Side-chain requirements of a nanobody against a Brucellaceae HD domain-containing protein

A binder at this site must cover nonpolar helical surface while accommodating the aspartates, serines and backbone groups beside it, which are costly to strip of water. The target is an HD domain-containing protein from Brucellaceae, and the binder is a nanobody (VHH). All structures and binding outcomes described here are computed predictions, not measurements.

Target sequence: MSNLETAIAVAAAAHMGQVDKNGEPYILHPIRVMQVQTTTEAQIVGVMHDMIEDTDTSLDDIYSFGFDDDIVLALNAITRRDGEDYFVYVARACSNPIARPVKIADLRDNLRASNDDESRRARYLRALDMLGENP

Starting nanobody: QVQLVETGGGSVQAGDSLTLSCAASERSLEVFMMGWYRQVPGKEREPVAALLVAFGEPNYADSVEGRFTISRDNAKNTMYLRMSSLKPEDTAVYYCAALYLIPGQGLKKYWGQGTQVTVSS

This is the structural model for those sequences.
Amino acid sequence: MSNLETAIAVAAAAHMGQVDKNGEPYILHPIRVMQVQTTTEAQIVGVMHDMIEDTDTSLDDIYSFGFDDDIVLALNAITRRDGEDYFVYVARACSNPIARPVKIADLRDNLRASNDDESRRARYLRALDMLGENP
Amino acid sequence: QVQLVETGGGSVQAGDSLTLSCAASERSLEVFMMGWYRQVPGKEREPVAALLVAFGEPNYADSVEGRFTISRDNAKNTMYLRMSSLKPEDTAVYYCAALYLIPGQGLKKYWGQGTQVTVSS
Repeated sequence: MSNLETAIAVAAAAHMGQVDKNGEPYILHPIRVMQVQTTTEAQIVGVMHDMIEDTDTSLDDIYSFGFDDDIVLALNAITRRDGEDYFVYVARACSNPIARPVKIADLRDNLRASNDDESRRARYLRALDMLGENP
Repeated sequence: QVQLVETGGGSVQAGDSLTLSCAASERSLEVFMMGWYRQVPGKEREPVAALLVAFGEPNYADSVEGRFTISRDNAKNTMYLRMSSLKPEDTAVYYCAALYLIPGQGLKKYWGQGTQVTVSS
């Protein structure tokens, strides 16, 4: 079953102990990405979008937690592969209709958090421009 | 150290039942999920059944829904997979896995060594 409460619980557990550059709990970033989504599916993908990339959680674990195929496909799409060009990755993530609004929100949240890193800001701005989206 | 030990595998005929056990050595850590995966030689390991411990609701692969039942005995720190109406397609090495919630580190996954199940027609 694709359940938002389950998604929040497993994401919080997976990210436990991780902090951002300001020492705040890392889980707050996926929560902010989740909170701007307008569908339940996008909320689920939003809160879980960094689990595969940043934790010991696999796509098989996501299936075992009871999430539907469309959630698993969106999570696969939004997870960057080893050696993948960043902009190729952004295009791939945004080809999935659930992952696209999540990736846009992720870029916007990363942009706000990167005020003191000009190189990362430029990359996020270019990604949003490529997608035809404003900051 | 977390160790998971599967027992209960064996050879049976189609239509038979078999129960697998997975004993976990660590009692002091919070287990978040326990589950069963299986692997046919030459194929990737696939999920079979899992239990999110806090929620108490099991999840099953479509291929085993209605035939397999996962359960846990907390006093023995042991998980079971009760397999009924077995088919030759269920032949595989069955692995138990657990996700433990490690303070300061999040979820960490541990695997058992595997137990063979063979179902002949």

Numbering is sequential along each chain and follows no antibody scheme. At the start, binder Phe32, Phe55, Leu101 and Leu107 cover the target stretch from Thr6 to Met16, while binder Met33, Leu52 and Leu99 gather around target Phe65. Binder Tyr37 and Lys109 make polar contacts around target Asp61. Each design modifies the current lead, initially this nanobody, and is compared with it. All mutations are in the binder.

1. The first design has phenylalanine in place of Leu52, a CDR2 residue resting against target Phe65. It ranks better and becomes the current lead. Phe52 keeps that contact and also reaches target Thr6 and Val10, although binder Lys109 loses a backbone hydrogen bond to target Asp56. The larger ring probably helps by bridging the two helical segments of the site.

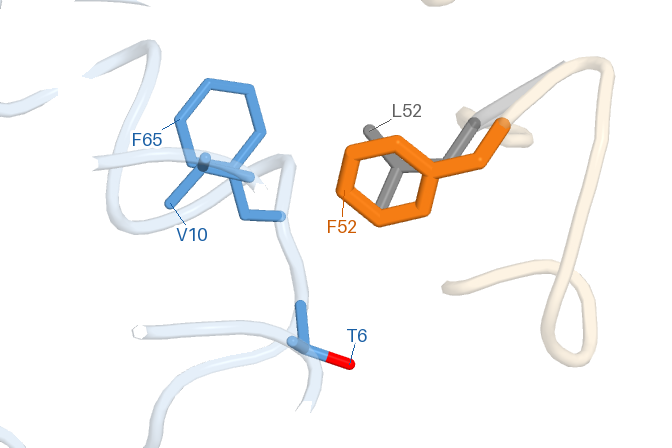
Phenylalanine (orange) in place of Leu52 (gray), with target Thr6, Val10 and Phe65 in blue. These views use one predicted model apiece and draw its polar contacts as dashes; the text follows the consensus of the predictions, so the two can differ.

2. Two mutations come together: phenylalanine in place of Asn59, which touches target Gly66 from CDR2, and glutamine in place of Gly104, which grazes target Met16 and Gly17 from CDR3. The design is expected to be a stronger binder, and both are carried forward. Phe59 lies against target Tyr63, Ser64 and Gly66, binder Met33 gains contact with Ser64, and Gln104 remains peripheral. The ring's broader packing is the likelier cause, though this pair does not separate the effects.

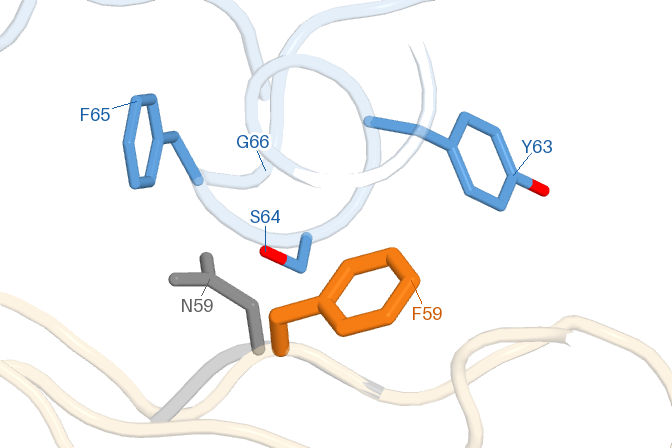
Phenylalanine in place of Asn59, with target Tyr63, Ser64, Phe65 and Gly66.

3. This design puts tyrosine in place of Phe32, a CDR1 residue against target Val10 and Ala13, and leucine in place of Phe52, which spans target Thr6, Val10 and Phe65. It ranks far worse. Tyr32 retains only Ala13 and Leu52 only Phe65. Both positions thus release Val10, a loss that new contacts from binder Leu99 and Lys109 apparently cannot offset.

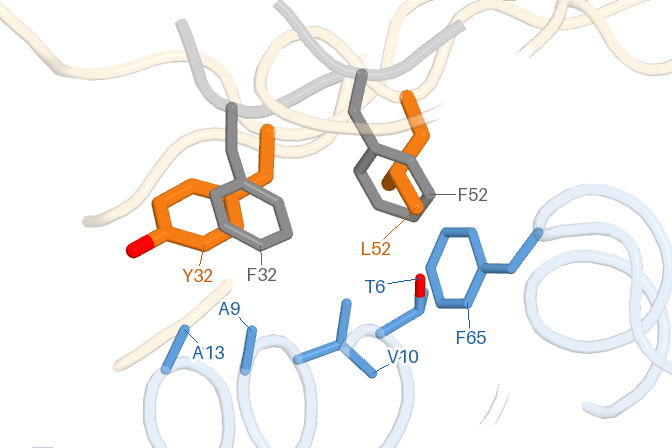
Leucine in place of Phe52 and tyrosine in place of Phe32, with target Thr6, Val10, Ala13 and Phe65.

4. Tyrosine in place of Phe32 is paired with glycine in place of Phe59. The old rings cover target Val10 and Ala13, and target Tyr63, Ser64 and Gly66, respectively. The pair is predicted to be very harmful. No reliable binding arrangement emerges, so new contacts cannot be assigned. Removing the side chain at 59 plausibly costs packing and loosens the backbone.

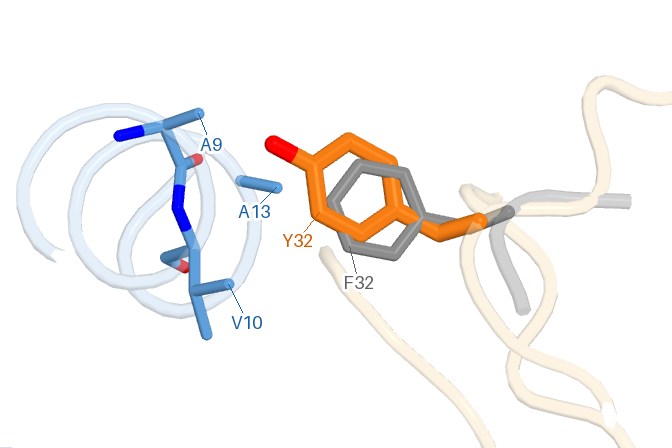
Tyrosine in place of Phe32, with target Ala9, Val10 and Ala13.

5. CDR3 receives tryptophan in place of Gln104, which skims target Met16 and Gly17, and arginine in place of Lys108, which forms a salt bridge with target Asp56. A weaker binder is expected. Trp104 stays marginal despite its size, and Arg108 only brushes Asp56, while binder Lys109 gains a hydrogen bond to target Ser58. The lost salt bridge may be responsible, since arginine preserves charge but changes its geometry.

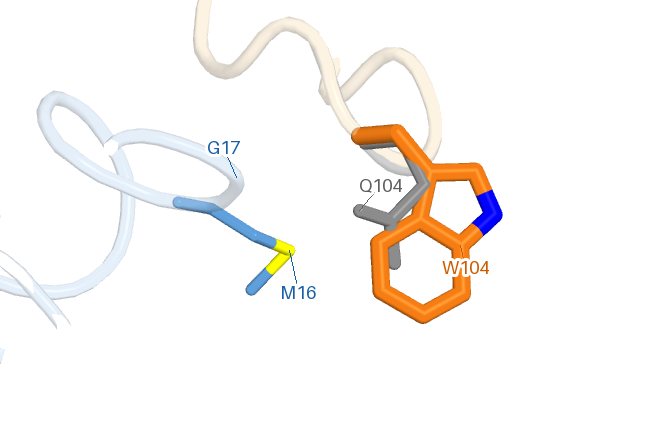
Tryptophan in place of Gln104, with target Met16 and Gly17.

6. The mutation is leucine in place of Met33, a CDR1 residue touching target Ser64 and Phe65. It is predicted to be harmless but brings no gain, so methionine stays. Leu33 contacts only Phe65, suggesting that the Ser64 contact matters little at this position.

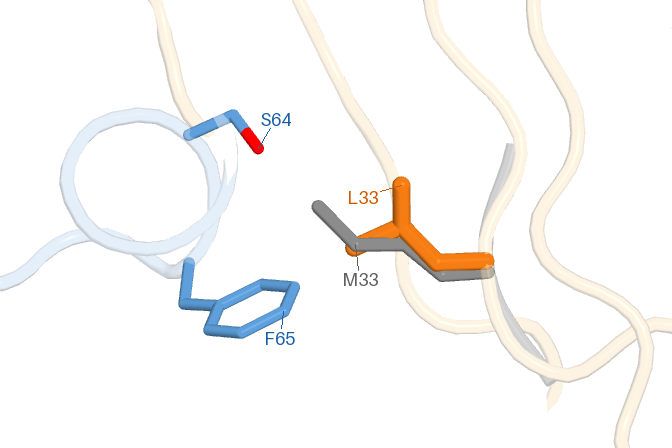
Leucine in place of Met33, with target Ser64 and Phe65.

7. This design carries leucine in place of Pro58, a CDR2 residue with no persistent target contact. It ranks far worse, and the nanobody cannot be placed on the target with confidence. Proline restricts backbone rotation, so it may hold the neighbouring contact residues in position.

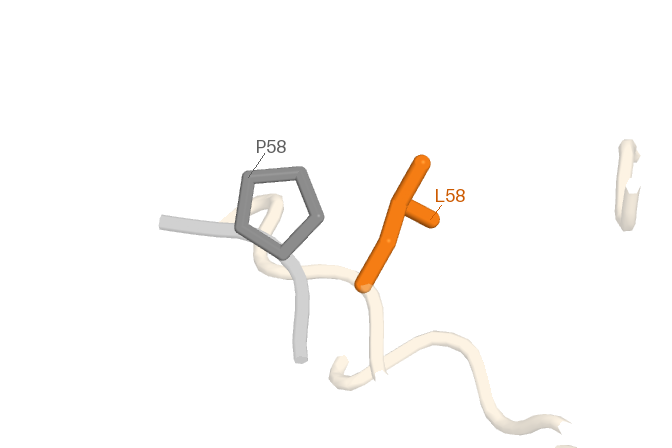
Leucine in place of Pro58, with no target residue near enough to be drawn.

8. Aspartate in place of Phe59 accompanies arginine in place of Gln104. The ring covers target Tyr63, Ser64 and Gly66, while the glutamine scarcely reaches target Met16 and Gly17. The design is expected to be a much weaker binder. Asp59 keeps only Gly66, and Arg104 remains at the fringe. Lost packing is a likely cause, perhaps compounded by bringing a carboxylate toward an acidic stretch of the target.

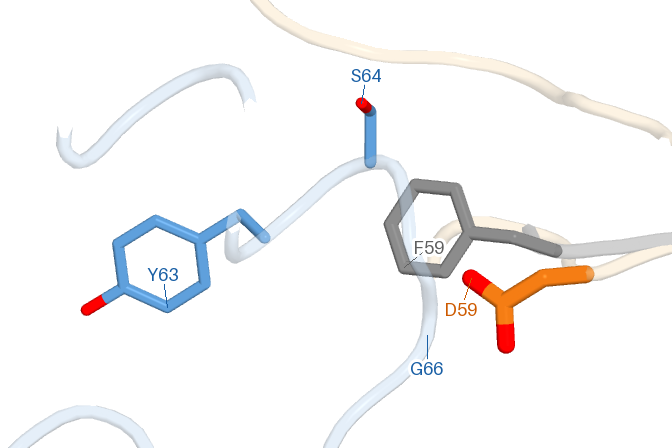
Aspartate in place of Phe59, with target Tyr63, Ser64 and Gly66.

9. CDR1 receives tryptophan in place of Met33, which touches target Ser64 and Phe65. The mutation is predicted to be helpful and joins the current lead. Trp33 contacts only Phe65, so no new partner explains the gain. Its broad, rigid indole may cover that ring more fully than methionine or leucine does.

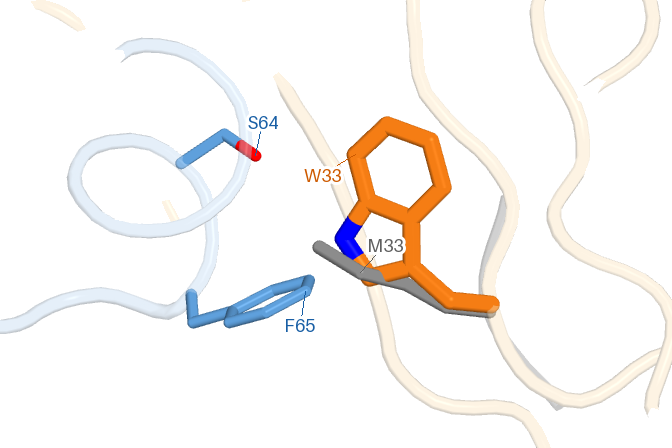
Tryptophan in place of Met33, with target Ser64 and Phe65.

10. Here isoleucine stands in place of Trp33, whose partner is target Phe65. The design ranks far worse. Ile33 still touches Phe65, so the difference presumably lies in fit: a smaller side chain, branched close to the backbone, offers the ring less surface.

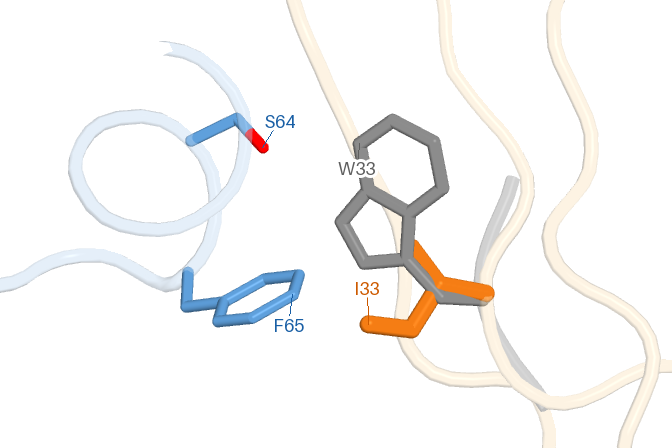
Isoleucine in place of Trp33, with target Ser64 and Phe65.

11. Asparagine returns in place of Phe59, which now rests on target Tyr63 and Ser64. The reversion is predicted to be harmful. Asn59 touches only target Gly66, although binder Trp33 picks up Ser64. This single mutation supports the view that the ring at 59 contributed to the gain in design 2.

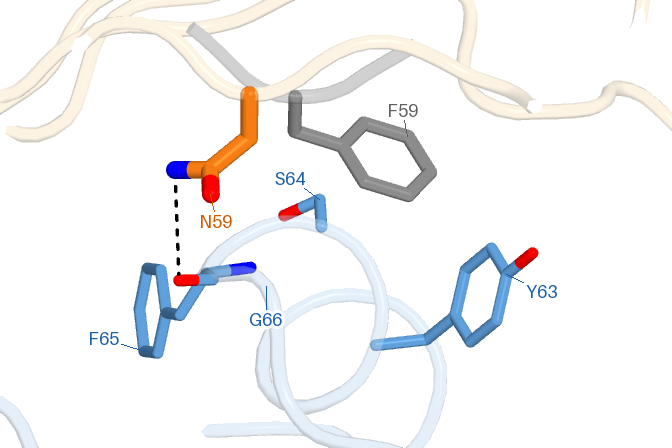
Asparagine in place of Phe59, with target Tyr63, Ser64, Phe65 and Gly66.

12. Adjacent positions take tyrosine in place of Phe32, which meets target Val10 and Ala13, and leucine in place of Trp33, which meets target Phe65. A much weaker binder is expected. The modelled complex is too uncertain to reveal contacts. Losing the indole probably contributes, but the two effects cannot be separated here.

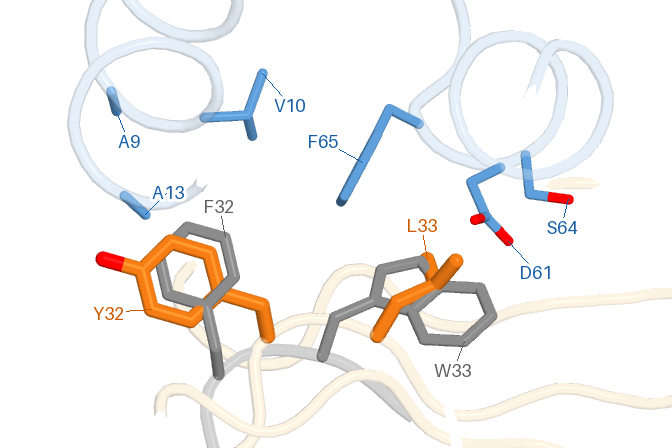
Tyrosine in place of Phe32 and leucine in place of Trp33, with target Val10, Ala13, Ser64 and Phe65.

13. CDR2 receives glutamine in place of Glu57 and leucine in place of Pro58, two residues without lasting target contacts. The design ranks far worse. Gln57 forms a hydrogen bond to target Thr6, while Leu58 finds no steady partner. The resemblance to design 7 again suggests a structural role for the proline.

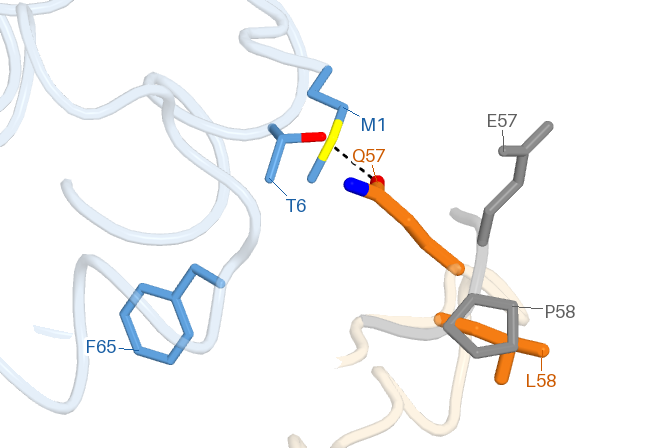
Glutamine in place of Glu57 and leucine in place of Pro58, with target Met1, Thr6 and Phe65.

14. The only mutation is glutamine in place of Glu57, which has no regular partner on the target. The design ranks about level with the current lead and is not adopted. Gln57 makes no stable contact here. The charge appears dispensable, pointing to the proline mutation as the main liability in design 13.

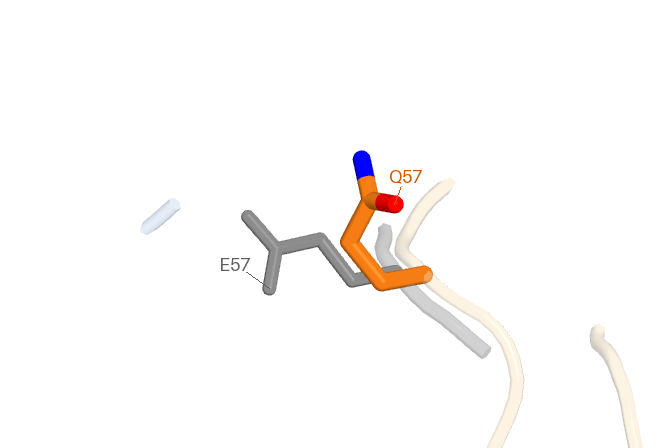
Glutamine in place of Glu57, with no target residue near enough to be drawn.

15. This design has tyrosine in place of Phe52, which contacts target Thr6, Val10 and Phe65. The mutation is predicted to be very harmful. Tyr52 keeps those contacts and adds a hydrogen bond to the Phe65 backbone, so contacts alone do not explain the result. Desolvating or accommodating the hydroxyl may cost more than the bond returns.

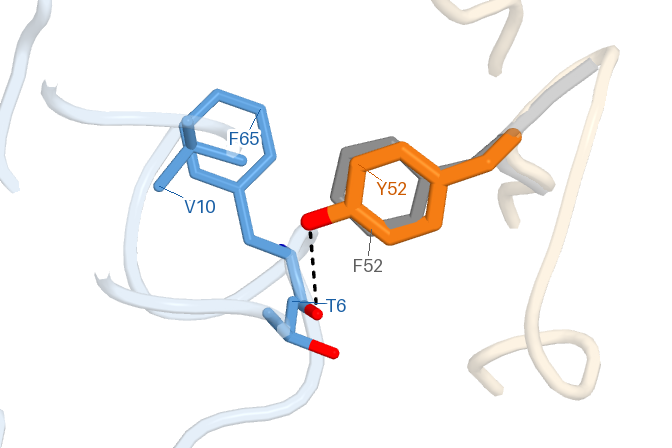
Tyrosine in place of Phe52, with target Thr6, Val10 and Phe65.

16. Leucine in place of Phe52 is combined with tryptophan in place of Phe59. The first ring spans target Thr6, Val10 and Phe65, and the second target Tyr63 and Ser64. The design ranks worse. Leu52 loses Thr6, while Trp59 adds target Gly66. Binder Trp33 and Tyr37 also gain contacts, but binder Pro47 leaves target Tyr63. Reduced coverage at 52 would fit the decline, leaving the effect of Trp59 unresolved.

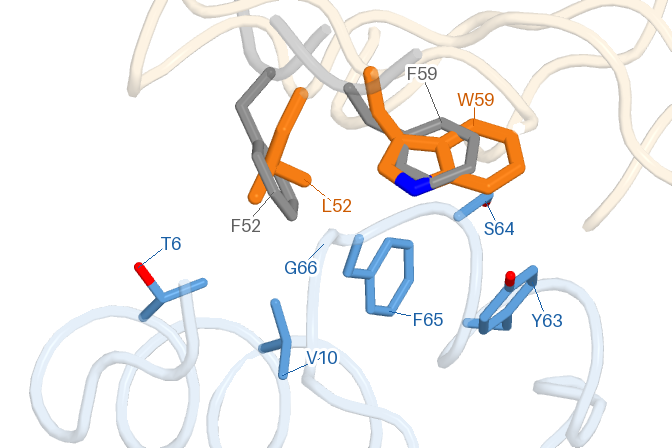
Tryptophan in place of Phe59 and leucine in place of Phe52, with target Thr6, Val10 and Tyr63 through Gly66.

17. Tyrosine is introduced alone in place of Phe32, which lies against target Val10 and Ala13. It is predicted to be harmless, and the current lead is unchanged. Tyr32 keeps Ala13 and releases Val10, a loss perhaps tolerable while binder Phe52 covers that residue. The large declines in designs 3, 4 and 12 therefore probably arise from the accompanying mutations or from the combinations.

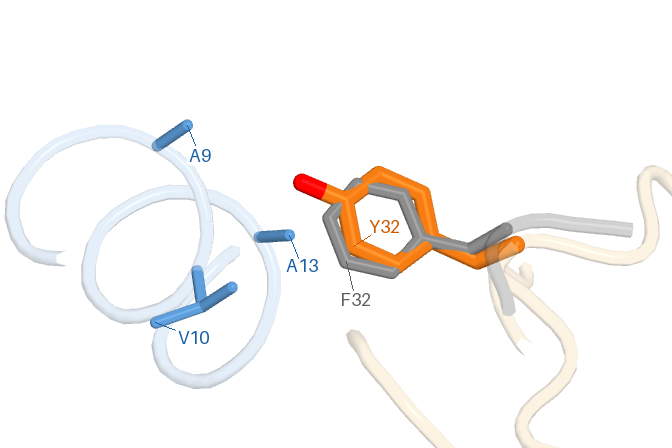
Tyrosine in place of Phe32, with target Ala9, Val10 and Ala13.

The best design overall is design 9, which carries tryptophan in place of Met33, phenylalanine in place of both Leu52 and Asn59, and glutamine in place of Gly104. It ranks far better than the starting nanobody, and its interface is predicted with confidence.

Final nanobody: QVQLVETGGGSVQAGDSLTLSCAASERSLEVFWMGWYRQVPGKEREPVAALFVAFGEPFYADSVEGRFTISRDNAKNTMYLRMSSLKPEDTAVYYCAALYLIPQQGLKKYWGQGTQVTVSS

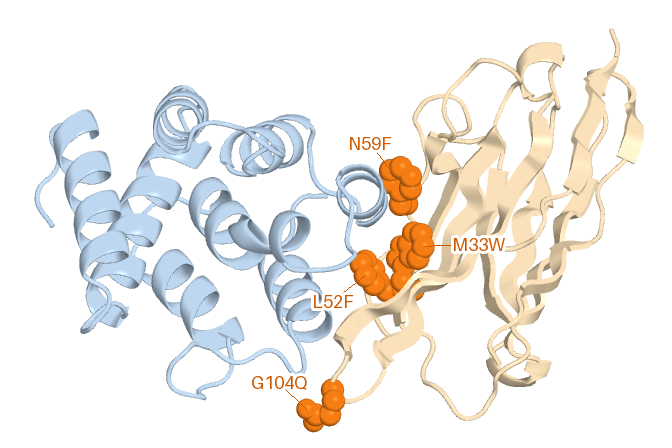
The final complex, with the target in pale blue, the binder in pale orange and side chains that differ from the start as orange spheres.

The predictions favor aromatic side chains at three binder positions: tryptophan at 33 against target Phe65, phenylalanine at 52 bridging target Thr6, Val10 and Phe65, and phenylalanine at 59 over target Tyr63 and Ser64. With these present, position 32 accepts phenylalanine or tyrosine, and position 57 glutamate or glutamine. Gln104 has no demonstrated benefit of its own.

Around this core, binder Leu99, Leu101 and Leu107 supply further nonpolar contact, and binder Gly106 pairs with the backbone of target Met16. Along the acidic edge, binder Tyr37 and Lys109 engage target Asp61, and binder Lys108 forms a salt bridge with target Asp56, although none of these positions is tested alone. The predictions disfavor smaller aliphatic residues at 33 or 52, a hydroxyl on the ring at 52, small polar or acidic residues at 59, and leucine in place of Pro58, a residue that appears to matter without steadily touching the target.